Interviewer: How does a binder grip a surface crowded with lysines, yet broken by aspartates and an exposed isoleucine? That is the problem at this site on tubulin polymerization-promoting protein family member 3.

The target sequence: MAENSDITSLEDSFRKFAIYGDTKATGQEMTGKNWSKLCKDCKVNDGKAITGTDVDIVFSKVKAKSARVITYEEFTKALEELSAKRFKGKSKEEAYEAICKLVAGKEPVSAGITV

The starting nanobody: EVQLLESGGGEVQPGGSLRLSCAASGFTRPISFMSWYRQAPGKQREWVSTIVSSGGTYYAESVKGRFTISRDNAKNTLYLQMSSLRAEDTAVYYCAAFVKNDYDDDDDDDPYLDYWGQGTLVTVKP

Designer: Everything I say about structures and binding comes from computed predictions, not measurements. Residues are numbered sequentially along each chain, without an antibody scheme. Each trial modifies the best design so far, the reference, and is compared with it.

Interviewer: What does V52F/D109Y do to binding?

Designer: It weakens predicted binding, so the starting design remains the reference. There, V52 in CDR2 rests against the target's I57, while D109 in CDR3 grazes the target's K33. The variant has no reliable pose, so I cannot tell which aromatic ring is responsible.

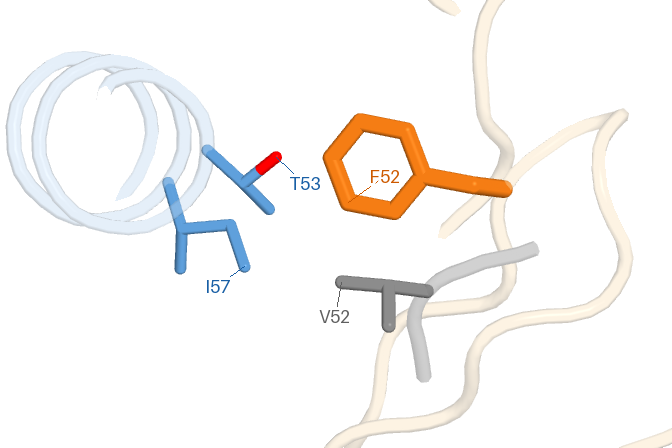
V52F near target T53 and I57, with the old side chain gray, the new one orange and target residues blue. In every panel, a dashed line is a polar contact in that particular model; the text follows the consensus of the predictions, so the two can differ.

Interviewer: Is Y58K/D109W a neutral change as far as binding goes?

Designer: Yes, it is predicted to be roughly neutral, and it is not kept. Y58 in CDR2 lies against target I57 in the reference. The variant cannot be placed with confidence, so contacts do not explain why it holds level.

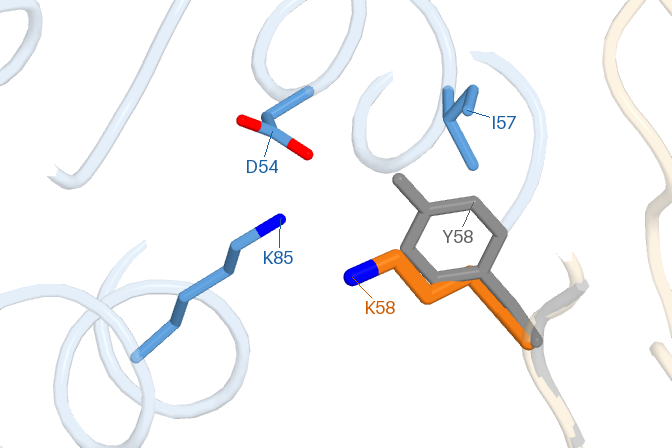
Y58K near target D54, I57 and K85, with the variant laid onto the earlier design's pose.

Interviewer: Would D109S/D114E be a gain or a loss?

Designer: Neither, as modelled, so the reference stands. S109 only brushes target K33 and R68. In CDR3, the longer E114 preserves the salt bridge to target K63 but drops the hydrogen bond to the target's S66 backbone. The pose shifts, and binder P111 meets target G32.

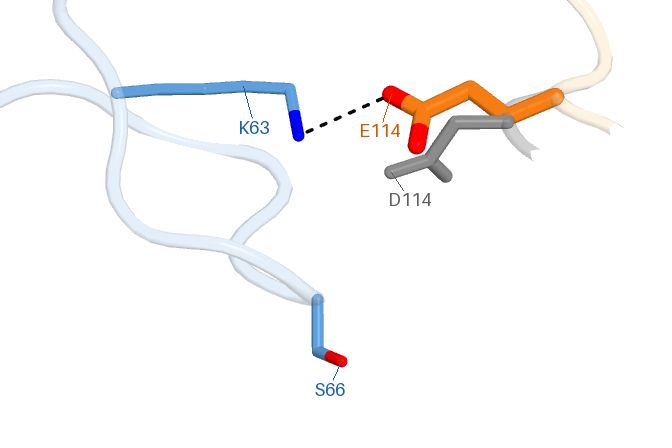
D114E with target K63 and S66.

Interviewer: What happens to binding in the Y112V variant?

Designer: Predicted binding rises sharply, and this becomes the reference. Y112 in CDR3 both touches and hydrogen-bonds to target D56. Valine keeps only the packing, but the pose shifts and binder K100 gains a salt bridge to D56. The smaller side chain may make room for that charge pair.

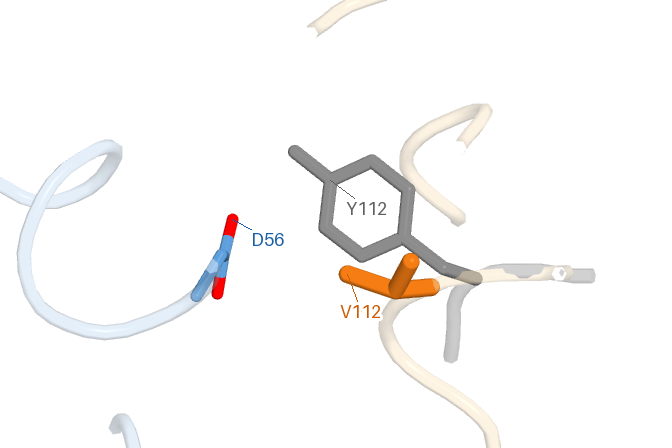
Y112V with target D56.

Interviewer: Is T50N/D108K expected to enhance or reduce affinity?

Designer: It is expected to reduce it greatly, and is discarded. T50 in CDR2 sits against target I57, which the more polar asparagine hardly reaches. D108 in CDR3 pairs with target R68 in the reference, whereas lysine merely skims target G21 and K33. Binder Y58 also loses target D54 and I57, and binder D114 loses its backbone bond to target S66. Either substitution could be responsible.

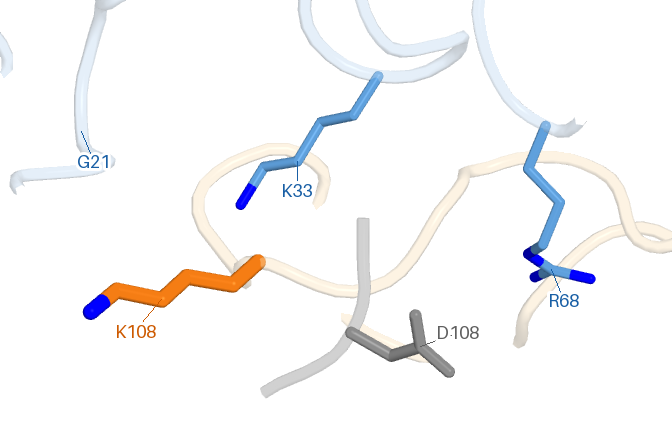
D108K with target G21, K33 and R68.

Interviewer: Does Y103I hurt or help binding?

Designer: Neither, by prediction, and the reference is unchanged. Tyrosine and isoleucine both lack a lasting target contact at this CDR3 position, which probably explains the indifference.

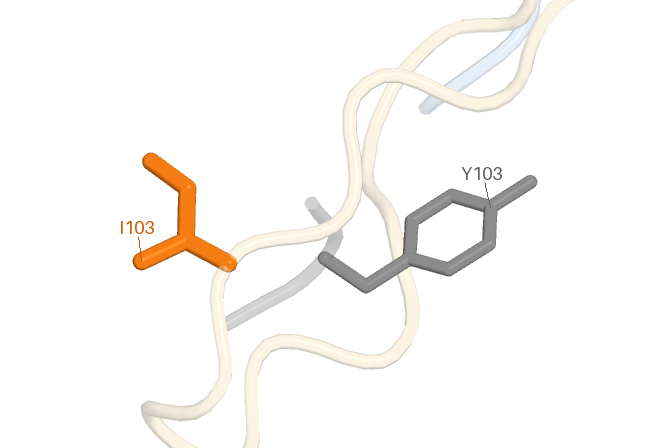
Y103I, with the old binder laid onto the new pose and no target residue close enough to draw.

Interviewer: What does F33L/D108Q do to binding?

Designer: It weakens modelled binding and is dropped. The ring of F33 in CDR1 spans target D56, I57 and S60, while leucine reaches only I57. Uncharged Q108 trades the salt bridge with target R68 for a glancing contact. The pose moves, and binder Y58 loses its hydrogen bond to target D54. Lost packing and lost charge pairing may both contribute.

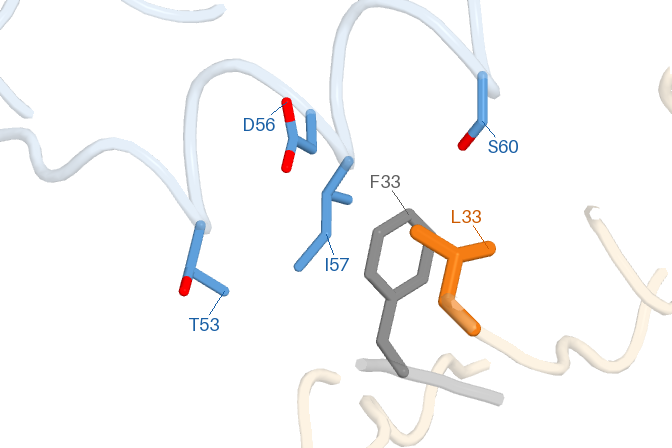
F33L with target T53, D56, I57 and S60.

Interviewer: Is K100E a neutral change?

Designer: No, it is predicted to be detrimental, so lysine stays. K100 in CDR3 forms a salt bridge with target D56, whereas glutamate finds no steady partner, plausibly because the two acids repel. Binder D109 also loses its packing against target K33.

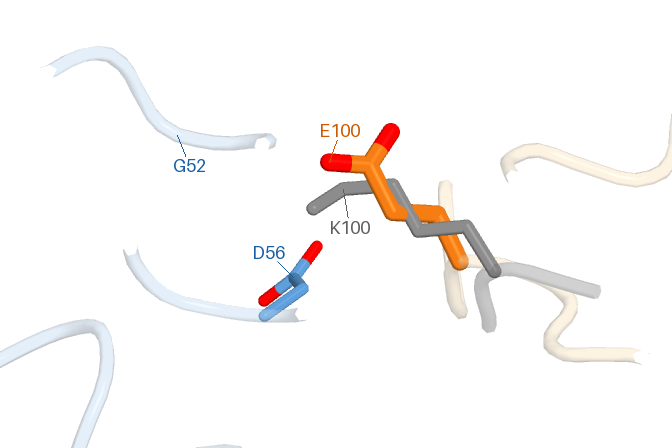
K100E with target G52 and D56.

Interviewer: Would K100Y/D114N be a gain or a loss?

Designer: A large predicted loss, so neither is kept. The substitutions remove the charges that pair binder K100 with target D56 and binder D114 with target K63. That is a likely cause, though no trustworthy pose emerges to show what the new residues do.

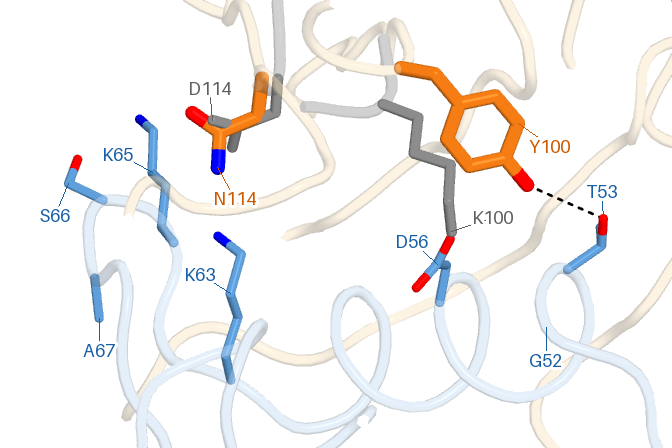
K100Y/D114N with target G52, T53, D56, K63, K65, S66 and A67.

Interviewer: What happens to binding with D104Y/D109Y?

Designer: It is predicted to stay put, and so does the reference. Position 104 in CDR3 has no regular partner before or after, and Y109 leans on target K33 just as D109 does. Neither acid seems essential in this design.

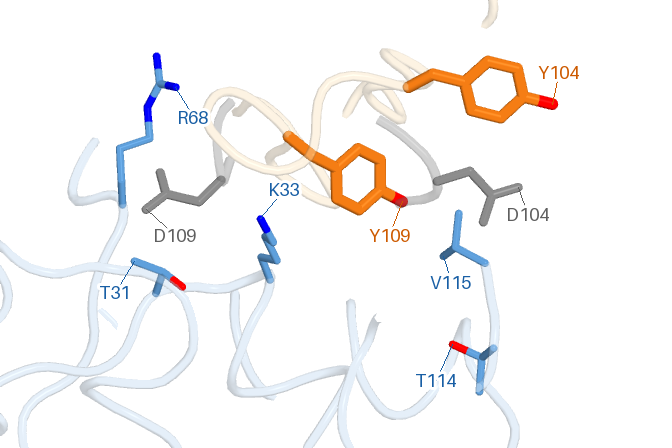
D104Y/D109Y with target T31, K33, R68, T114 and V115.

Interviewer: Is F98E/D114Y expected to enhance or reduce affinity?

Designer: It is expected to reduce it severely, and the reference holds. F98 in CDR3 covers target S60, and D114 engages target K63 and the S66 backbone. Replacing a packing ring with a charge, and a paired charge with a ring, could spoil both contacts, but the variant's placement is too uncertain to confirm that.

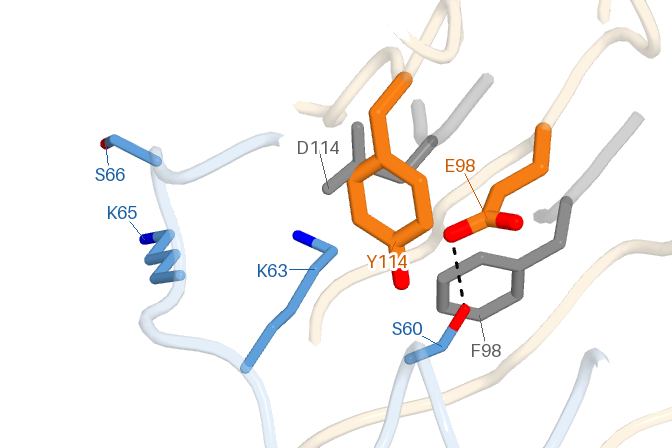
F98E/D114Y with target S60, K63, K65 and S66.

Interviewer: Say whether Y103D/D108R hurts or helps.

Designer: It helps predicted binding, and both substitutions enter the reference. Position 103 still has no stable contact. R108 gives up aspartate's salt bridge to target R68, but lies along target Y20, K33 and K37, hydrogen-bonding to the target's N34 and Y20 backbone. Arginine's long reach and several donors may outweigh its closeness to positive K33 and binder D109's lost packing on that lysine. The contacts point to R108, although its effect is not isolated.

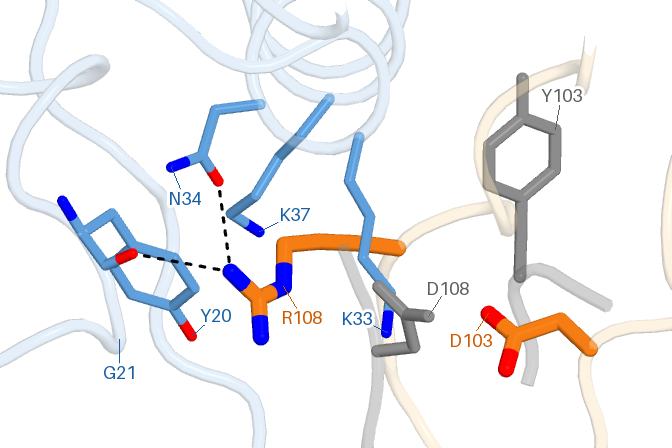
Y103D/D108R with target Y20, G21, K33, N34 and K37, the old binder laid onto the new pose.

Interviewer: What does V52K/D109E do to binding?

Designer: It weakens computed binding and is set aside. V52 now touches target T53; lysine keeps that, reaches target I57 and pairs with target D54. E109 exchanges a salt bridge to target K40 for packing on target T31 and backbone hydrogen bonds with G32 and K33. Binder Y58 gains a hydrogen bond to target K85, and binder R108's charge no longer crowds target K33. The lost K40 pair may matter, but these mostly favorable changes do not readily explain the result.

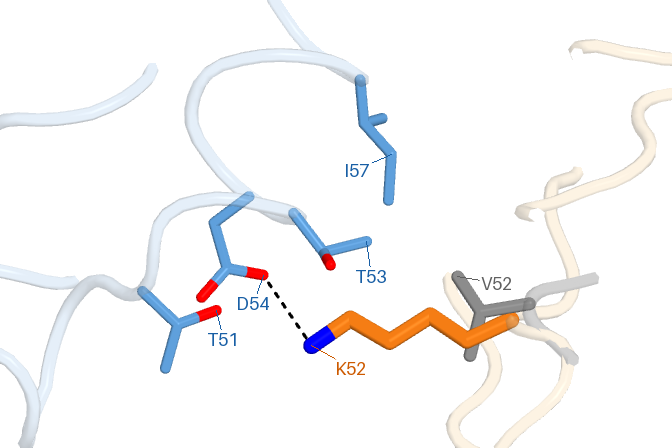
V52K with target T51, T53, D54 and I57.

Interviewer: Is K100D neutral for binding?

Designer: No, it is detrimental in the prediction, and K100 stays. Like glutamate, aspartate forfeits the salt bridge to target D56 and finds no replacement. The like-charge contact between binder R108 and target K33 disappears too, apparently without compensating. With both acids faring worse, charge seems the likelier issue than length.

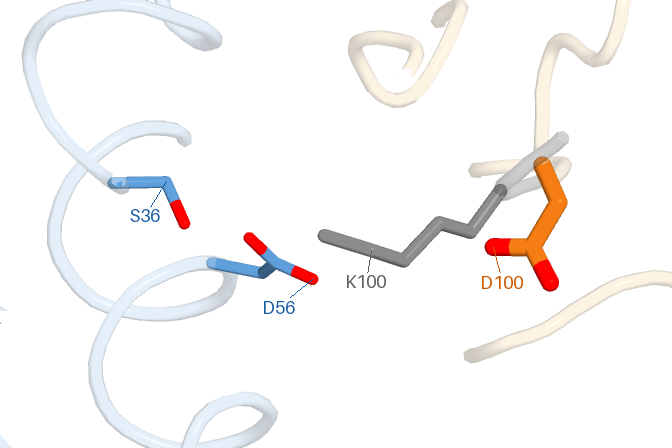
K100D with target S36 and D56.

Interviewer: Would Y58E/D114E be a gain or a loss?

Designer: A predicted gain, and both are carried forward. Y58 hydrogen-bonds to target D54 and rests on I57; glutamate instead forms salt bridges with target K61 and K85, despite sitting near negative D54. E114 retains target K63 but loses the S66 backbone bond. Binder F33, V52 and P111 lose packing on target S60, T53 and G32, respectively. The new lysine pairings may outweigh those losses, though neither substitution appears alone.

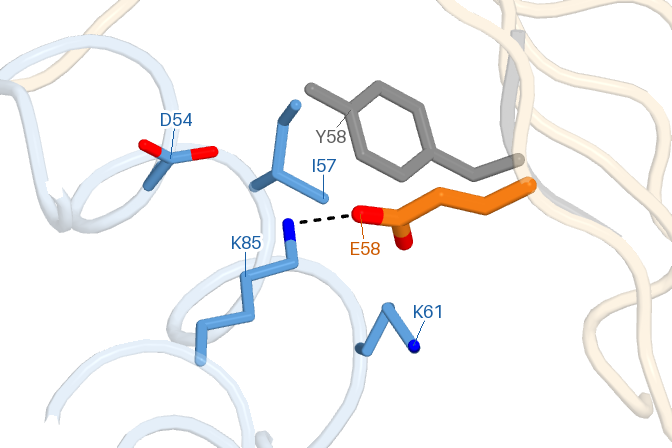
Y58E with target D54, I57, K61 and K85.

Interviewer: Which design is best overall?

Designer: The one carrying Y58E/Y103D/D108R/Y112V/D114E. It is predicted to bind far better than the start, with moderate confidence in the modelled interface.

Its sequence: EVQLLESGGGEVQPGGSLRLSCAASGFTRPISFMSWYRQAPGKQREWVSTIVSSGGTEYAESVKGRFTISRDNAKNTLYLQMSSLRAEDTAVYYCAAFVKNDDDDDDRDDPVLEYWGQGTLVTVKP

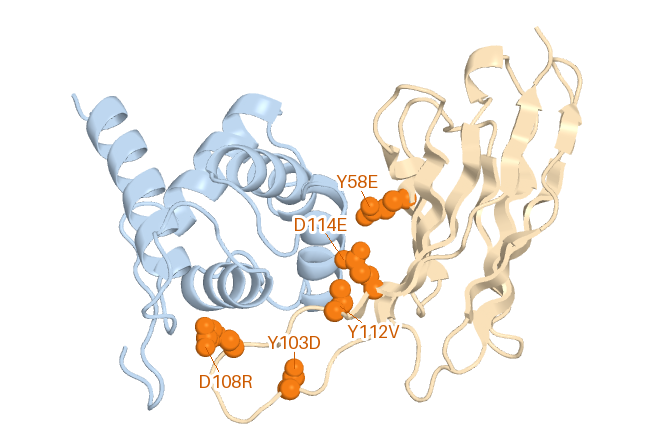
The whole final complex, with the target pale blue, the binder pale orange and side chains that differ from the start as orange spheres.

Interviewer: What does this target want from a binder?

Designer: The predictions favor a packed center surrounded by locally matched charges. Binder F33, W47, T50 and F98 cover the target's helical stretch from D56 to K61, and framework Y37 hydrogen-bonds to its backbone. Valine is preferred to tyrosine at binder position 112, with lysine at 100 to pair with target D56.

Around that center, they favor glutamate at binder position 58 for target K61 and K85, either acid at 114 for target K63, and arginine at 108 against target Y20 and N34, though that evidence comes from paired substitutions. The binder's D106, D107, D109 and D110 meet the target's K33, K37 and K40, while binder positions 103 and 104 appear tolerant.

The predictions argue against an acid at binder position 100. Less certainly, because other substitutions come along, they disfavor removing the charge at 114, giving up the rings at 33 or 98, putting asparagine at 50, or enlarging 52.